# Substitutions in an antibody against the RelE toxin

The antibody Fv studied here covers the N-terminal strand of the addiction module toxin RelE and the helices beside it, a surface that mixes charged and hydrophobic side chains. Every structure and binding outcome below is a prediction from a modeled interface, not a measurement.

Target sequence: MELESTPVFDKDVKRLDRSERKLLQELLEKIQQQPEAGKPMEHHANVFSKRTEHRRVVYQVKQQEGKILLLLYKNRDEAYEELRKMKL

Starting antibody: VH: QVQLVQSGGEVKKPGASVKVSCKASGYGFSLYIISWVRQAPGQGLEWMGWISSLDGETKYAQKVQGRVSMTIDTHTSTANMELRSLRSDDTAVYYCAKSFGFPGSLLLLSAFPVWGQGTTVTVSS VL: DVVMTQSPLSLPVTLGQPASISCRSSQSLLSSKGLTGLSWFQQRPGQSPRRLIYKASNRSSGVPDRFSGSGSGTDFTLKISRVEAEDVGVYYCMQSLQTPWTFGGGTKVEIK

Predicted structure:
């Protein structure tokens, strides 16, 4: 399955430093290999999260399209709030 | 969606240099490698090298080692490839292609989901 | 360097018939994590390459299901179940397991 980003995800990751980007890369590798091993998000079918120490990638698995859509890279509270606002 | 938009075609004399730019437009994954791939008239695809957005790390194909320089400006999302000491056999269409990830990443096994439109470089005496 | 060998070099096909393209690598393309670093690209006349298949068998988004990839290790196949007029072009395999990343020589598919 291919990873695709969204404008929100790109904004969230734009100013990460090099060590933060490496942590993100490791997380994205795990997501791509086992997309449904992430934590399912309540009230959102096919939406999962996977976290580092302080942040999580929230992503949507679009099985019919063969895509993993990267929605957010935020801390827990921000990710929950932003996801509630999204029309998925 | 991400698009890679390249600079316009160029005609050069042997011994000159050419610089081809590749700008990402639209939204897209921010950890990436830009590869440069060329295609001589009527021939196949040849990988020239890549540059990583993470740290500016480069890897060049041996055939162009010493004549090529690749740079990337992450603030403008623009990659540049300069090829020096041009010869007639450098006549080709030059493509940039984007891979999501960085050196050593398994993400790169999903190579080249996005390609530029190509830039024709003609080297003639 | 990993050498990528495609066959055939030219493949004339009747519309609606299947097509099969072989790609062989001089070394295994299987990574230590069990993922395969082989992609297939289509280049229509006058156009940039377009990725069809990645990791040997995964179809890219927007690619018709008549395209399929198979194989493992060093021996790979791209199949078109029923060739359509828009499938005319040159097809390349490529490995991205190790630098330099290398392409096969291409297979030209044409309608006869």
């Amino acid at each position: 399955m291919e990873l695709e980003s969204t404008p929100v995800f790109d904004k969230d990751v734009k100013r990460l430093d090099r060590s933060e980007r490496k942590l993100l890369q490791e997380l994205l590798e795990k997501i791509q290999q086992q997309p449904e091993a992430g934590k399912p998000m309540e009230h959102h079918a096919n939406v999962f999260s996977k976290r580092t120490e302080h942040r999580r990638v929230v992503y949507q698995v679009k099985q019919q399209e063969g895509k993993i859509l990267l929605l957010l890279y935020k801390n827990r509270d921000e990710a929950y709030e932003e996801l509630r606002k999204m029309k998925l | 969606q991400v698009q890679l938009v390249q600079s316009g075609g160029e005609v050069k004399k042997p011994g000159a240099s050419v610089k081809v730019s590749c700008k990402a437009s639209g939204y897209g994954f921010s950890l990436y490698i830009i590869s440069w791939v060329r295609q001589a008239p009527g021939q196949g695809l040849e990988w020239m090298g890549w540059i990583s957005s993470l740290d500016g790390e480069t890897k060049y194909a041996q055939k162009v080692q010493g004549r090529v320089s690749m740079t990337i400006d992450t603030h403008t999302s623009t990659a540049n490839m300069e090829l020096r000491s041009l010869r007639s056999d450098d006549t080709a269409v030059y493509y940039c292609a984007k891979s999501f990830g960085f050196p050593g990443s398994l993400l790169l096994l999903s190579a080249f989901p996005v390609w530029g439109q190509g830039t024709t470089v003609t080297v003639s005496s | 360097d990993v050498v990528m060998t495609q066959s055939p070099l030219s493949l004339p096909v009747t519309l609606g018939q299947p097509a099969s393209i072989s790609c062989r690598s001089s070394q295994s393309l299987l990574s230590s994590k069990g993922l395969t670093g082989l992609s297939w690209f289509q280049q229509r006349p006058g156009q940039s390459p377009r990725r069809l298949i990645y990791k040997a068998s995964n179809r890219s988004s927007g690619v018709p299901d008549r395209f399929s990839g198979s194989g493992s290790g060093t021996d790979f196949t791209l199949k078109i179940s029923r060739v359509e007029a828009e499938d005319v072009g040159v097809y390349y395999c490529m490995q991205s397991l190790q630098t330099p990343w290398t392409f096969g020589g291409g297979t030209k598919v044409e309608i006869k």

Numbering runs sequentially along each chain. Each round is built on, and compared with, the best design so far, called the reference.

## Light-chain S61D

Light-chain S61, in CDR-L2, hydrogen-bonds through its backbone to target E2. What does an aspartate do here?

Predicted binding is about the same, so the reference stays. D61 only grazes target Q64, E65 and G66, while heavy-chain D55 gains a salt bridge to target R21, perhaps in compensation.

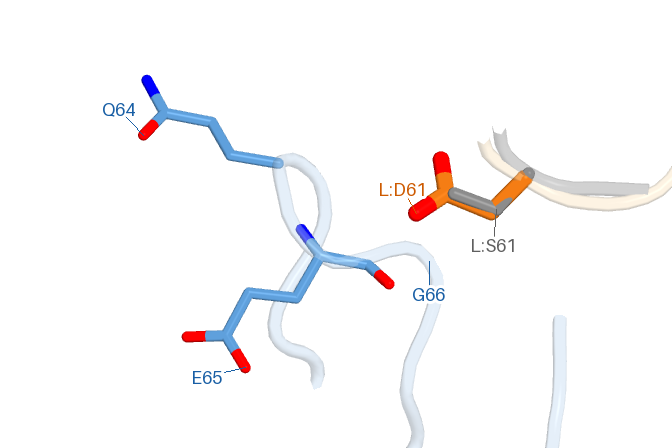
Light-chain S61D with target Q64, E65 and G66, showing the old side chain in gray, the new in orange and target residues in blue. Only one of the repeated predictions is pictured each time, with dashes for its possible hydrogen bonds; the text goes by what most predictions agree on, which may be fewer bonds.

## Light-chain S96A

Light-chain S96, in CDR-L3, has no lasting target contact. Does removing its hydroxyl matter?

The change is computed to be neutral and is set aside. The alanine makes no steady contact either.

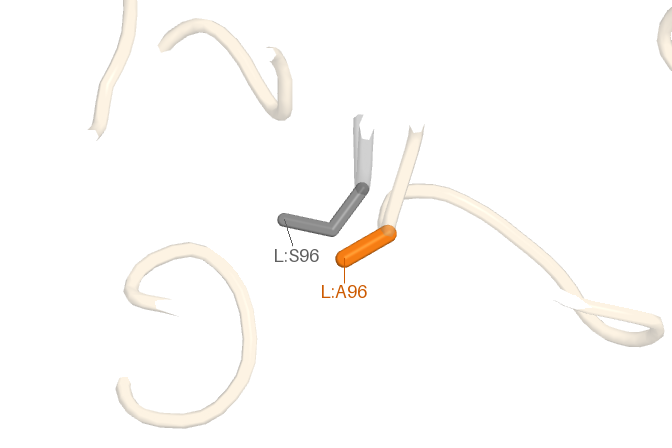
Light-chain S96A, with no target residue close enough to draw.

## Heavy-chain Y27F and L31Y

In CDR-H1, Y27 lies against target S5, T6 and P7, and L31 against target R21. What if the first loses its hydroxyl and the second becomes aromatic?

Predicted binding holds level, and neither is kept. F27 merely brushes target S5 while Y31 reaches target L28, so lost and gained packing may cancel.

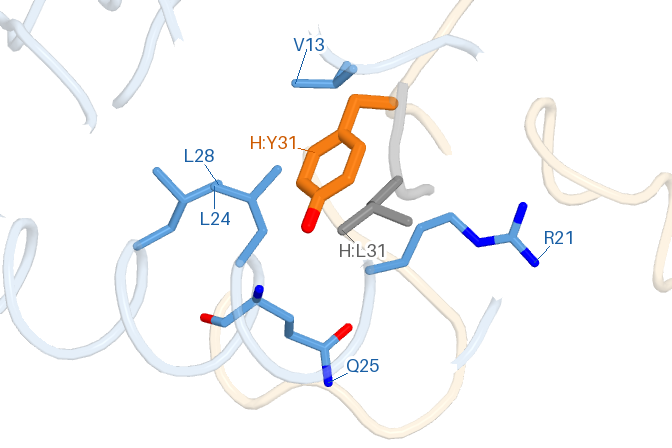
Heavy-chain L31Y with target V13, R21, L24, Q25 and L28.

## Heavy-chain D55E

Heavy-chain D55, in CDR-H2, just reaches target R18. How does a longer acid fare?

It is an equivalent predicted binder, leaving the reference unchanged. E55 forms a salt bridge with R18, but exposed charge pairs often repay little more than the cost of shedding water.

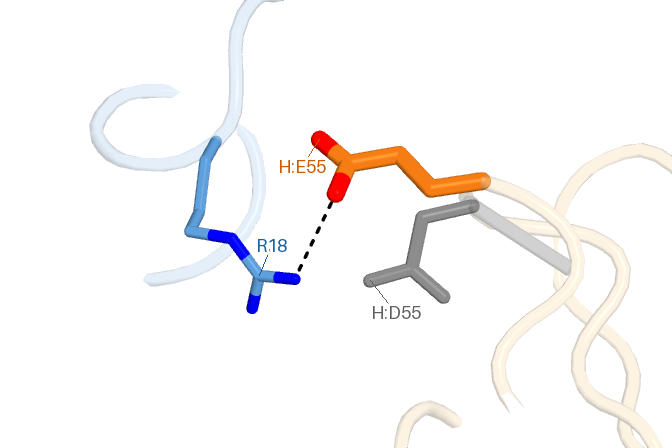
Heavy-chain D55E with target R18.

## Heavy-chain S105T and light-chain Y54W

Heavy-chain S105, in CDR-H3, touches target Q25 and hydrogen-bonds to E29. Light-chain framework Y54 rests on target M1 and E2, hydrogen-bonding to their backbone. What does extra bulk do?

The pair is computed to be neutral and is dropped. T105 keeps the Q25 contact and W54 lies on target M1 and Q32, but both lose their hydrogen bonds. A new salt bridge from light-chain K33 to target E29 may offset this.

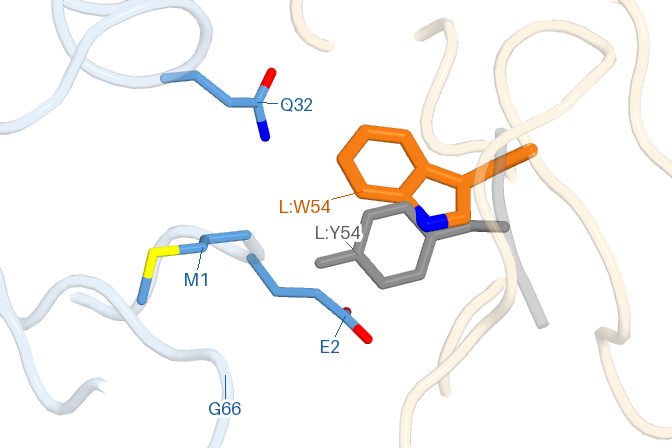
Light-chain Y54W with target M1, E2, Q32 and G66.

## Heavy-chain L106A

Heavy-chain L106, in CDR-H3, sits against target E29 and bonds to it through the backbone. What happens when the side chain shrinks?

Predicted binding hardly moves, and leucine stays. Alanine preserves both contacts, suggesting that the backbone does the main work.

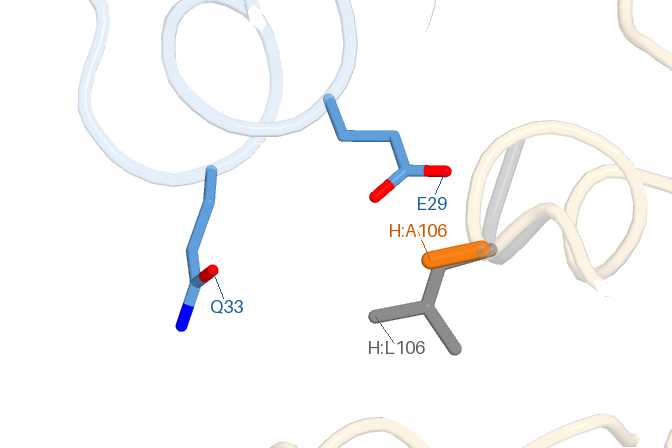
Heavy-chain L106A with target E29 and Q33.

## Heavy-chain L54K

Heavy-chain L54, in CDR-H2, leans on target R18 and R21. How does a positive charge fare beside them?

The result is a comparable predicted binder, which is not adopted. K54 still lies along R21 and hydrogen-bonds to the backbone of target K14, possibly balancing any repulsion.

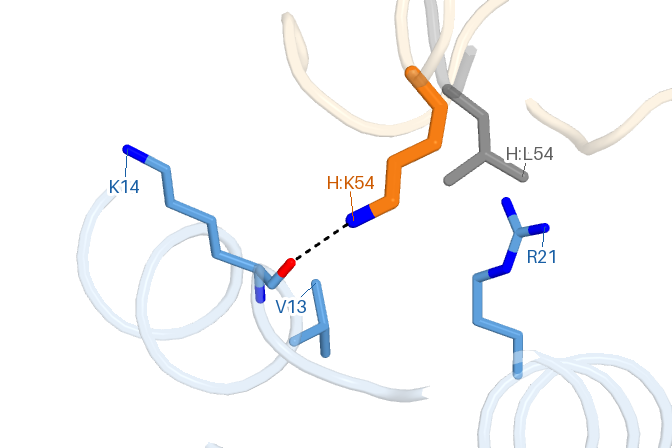
Heavy-chain L54K with target V13, K14 and R21.

## Heavy-chain Y32N

Heavy-chain Y32, in CDR-H1, makes no steady contact with the target. What follows from swapping its ring for a small amide?

Predicted binding is stronger, and this becomes the reference. N32 has no steady contact either, but heavy-chain F100 now meets target E4, F102 meets target L24, and D55 pairs with target R21. Removing the ring may let neighboring loops settle differently.

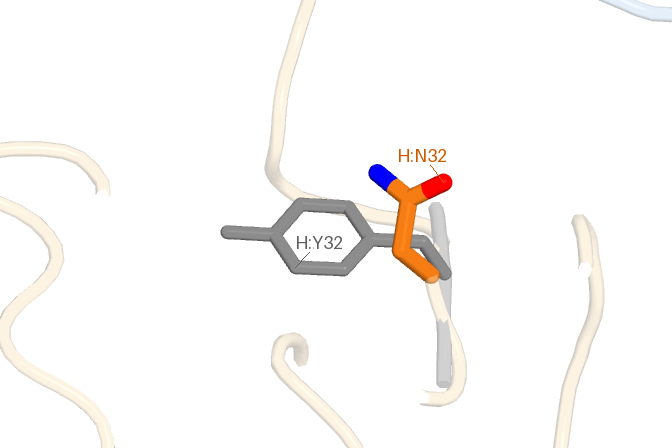
Heavy-chain Y32N, with no target residue close enough to draw.

## Heavy-chain F100E

Heavy-chain F100, in CDR-H3, nestles against target L3, E4, L28 and L70. What does an acid do in its place?

It is computed to be strongly unfavorable and is discarded. E100 only skims L3, the pose shifts, and heavy-chain G28 loses its backbone-to-backbone bond with target S5. A charge probably cannot replace a broad ring among leucines, especially beside the acidic E4.

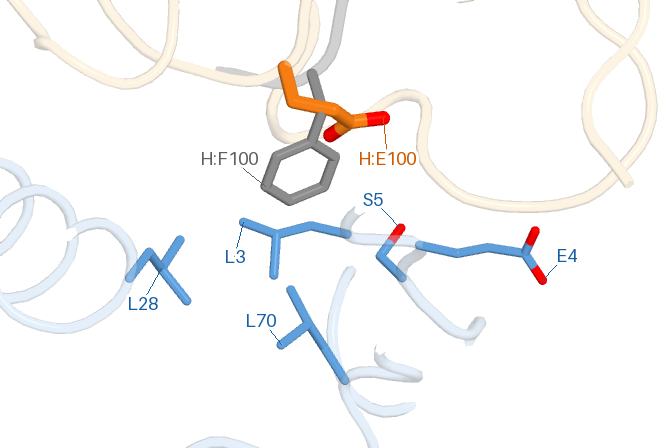
Heavy-chain F100E with target L3, E4, S5, L28 and L70.

## Heavy-chain L106F

Heavy-chain L106 still holds target E29 by packing and a backbone bond. Does a ring change anything?

Predicted binding is essentially unchanged, so the reference stands. F106 makes the same contacts, as alanine did, again pointing to the backbone.

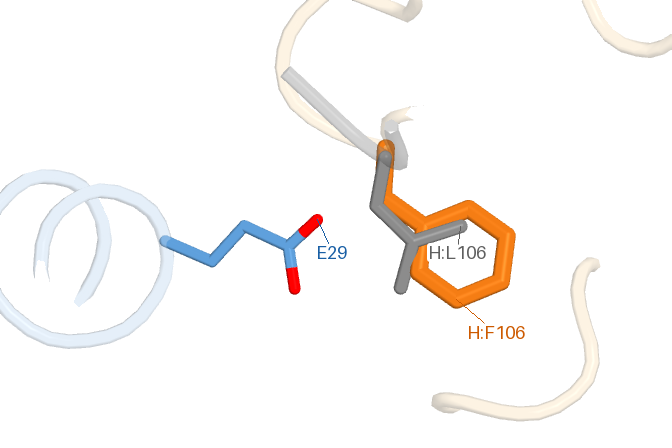
Heavy-chain L106F with target E29.

## Heavy-chain L54I and P103G

Heavy-chain L54 now rests on target R21, and P103, in CDR-H3, grazes target Q25. How do earlier branching and a freer backbone combine?

They give a poorer predicted binder and are left behind. I54 moves onto target V13, G103 has no steady contact, and the backbone pairing of heavy-chain G28 with target S5 disappears. Glycine may loosen the loop, but either substitution could be responsible.

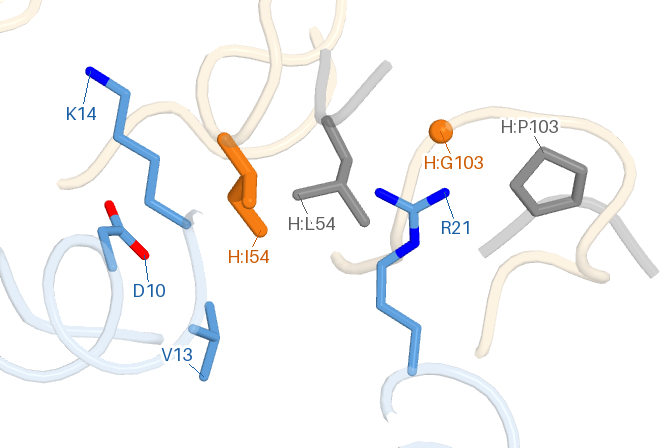
Heavy-chain L54I and P103G with target D10, V13, K14 and R21.

## Heavy-chain S30A and light-chain S96A

Heavy-chain S30, in CDR-H1, touches target D10 and bonds to it through the backbone; light-chain S96 has no lasting contact. What if both become alanine?

The pair is computed to be favorable, and both are carried forward. A30 retains the D10 contacts, while A96 stays clear of the target. Heavy-chain Y27 gains target E65 and K67, and heavy-chain K98 forms a salt bridge with target E4, though some other contacts lapse. S96A alone was neutral on the starting design, which hints at S30A without isolating it.

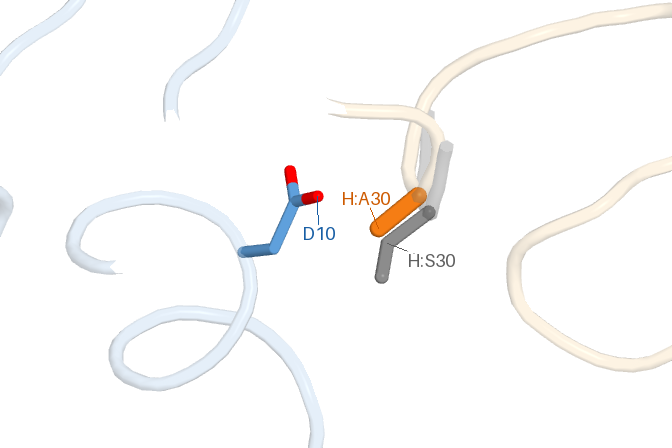
Heavy-chain S30A with target D10.

## Heavy-chain F100L and F102Y

In CDR-H3, F100 now covers target L3, E4, S5 and L70, and F102 covers target R21, L24 and Q25. What comes of trading one ring for leucine and adding a hydroxyl to the other?

Predicted binding is much weaker, and neither is retained. L100 touches only L3, while Y102 keeps only R21, hydrogen-bonding to its backbone. Heavy-chain G28 again loses its pairing with target S5. Reduced packing at either position could explain the drop.

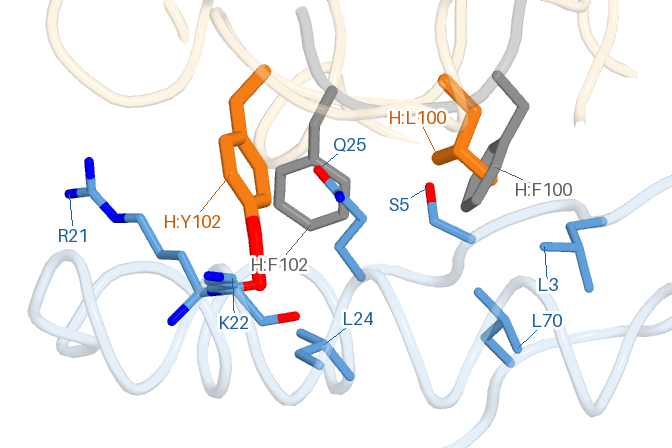
Heavy-chain F100L and F102Y with target L3, S5, R21, K22, L24, Q25 and L70.

## Heavy-chain F29Y and G56R

Heavy-chain F29, in CDR-H1, makes a backbone bond to target D10, while G56, in CDR-H2, has no steady contact. What do larger, more polar residues bring?

The variant is a similar predicted binder, so the reference remains. Y29 keeps a bond that needs no particular side chain, and R56 finds no lasting partner.

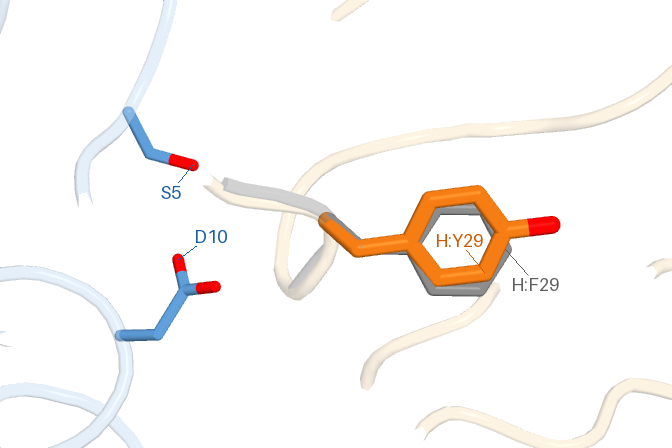
Heavy-chain F29Y with target S5 and D10.

## Heavy-chain F100L

Heavy-chain F100 spans target L3, E4, S5 and L70. How does leucine fare with F102 left in place?

On its own it is a far poorer predicted binder, and phenylalanine stays. L100 again reaches only L3, and heavy-chain G28 loses its pairing with target S5. Since both glutamate and leucine do badly, the site seems to need the ring's size and shape as well as its hydrophobicity.

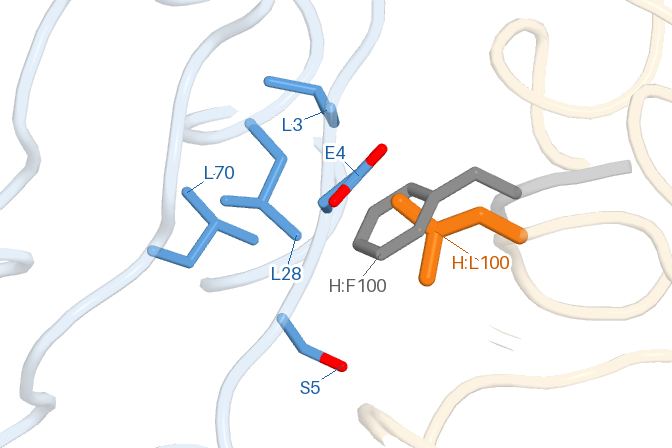
Heavy-chain F100L with target L3, E4, S5, L28 and L70.

## Heavy-chain S53A

Heavy-chain S53, in CDR-H2, has no steady target contact. What does alanine do here?

Predicted binding is stronger, making this the reference. A53 has no steady contact itself, but heavy-chain L31 and L54 close onto target V13, and L107 onto target L3. Heavy-chain D55 lets go of target R21, and F102 of target L24. A small loop adjustment may favor hydrophobic packing, although the contacts do not settle the cause.

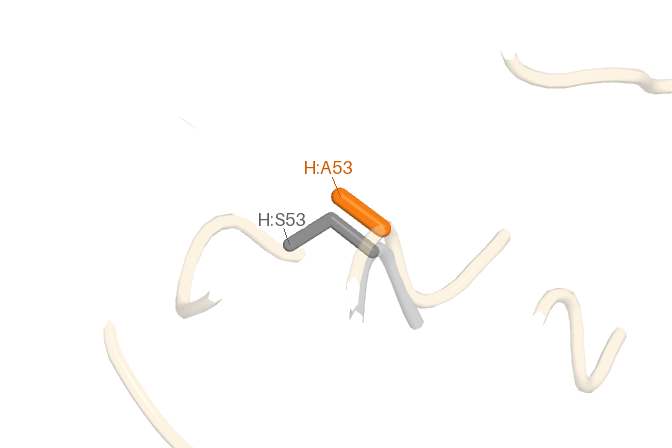
Heavy-chain S53A, with no target residue close enough to draw.

## The resulting design

The best design carries heavy-chain S30A, Y32N and S53A and light-chain S96A. It is a far better predicted binder than the start, with a confidently modeled interface.

Final antibody: VH: QVQLVQSGGEVKKPGASVKVSCKASGYGFALNIISWVRQAPGQGLEWMGWISALDGETKYAQKVQGRVSMTIDTHTSTANMELRSLRSDDTAVYYCAKSFGFPGSLLLLSAFPVWGQGTTVTVSS VL: DVVMTQSPLSLPVTLGQPASISCRSSQSLLSSKGLTGLSWFQQRPGQSPRRLIYKASNRSSGVPDRFSGSGSGTDFTLKISRVEAEDVGVYYCMQALQTPWTFGGGTKVEIK

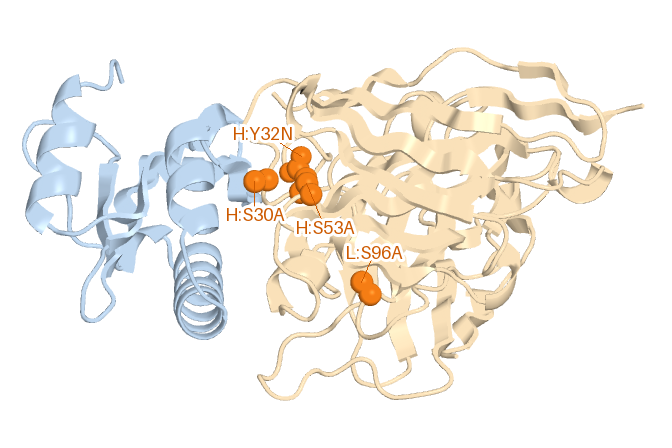
The final complex, with the target pale blue, the binder pale orange and side chains that differ from the start as orange spheres.

## What this target wants

The predictions most clearly favor phenylalanine at heavy-chain 100, spread across target L3, E4, S5 and L70. Beside it, heavy-chain G28 pairs with the backbone of target S5, a bond missing from every variant with weaker predicted binding.

Hydrophobic heavy-chain residues surround this center: L31 and L54 on target V13, F102 on target R21 and Q25, and L107 on target L3 and L28. Heavy-chain K98 and light-chain R51 supply positive charges for target E4 and E2. Target D10 and E29 take backbone bonds from heavy-chain 29, 30 and 106, where the side chains tried are tolerated.

The predictions also favor smaller residues just off the interface, namely asparagine at heavy-chain 32 and alanine at 53. They argue against an acid or leucine at heavy-chain 100, against combining heavy-chain L54I with P103G, and against counting on an extra salt bridge at the rim.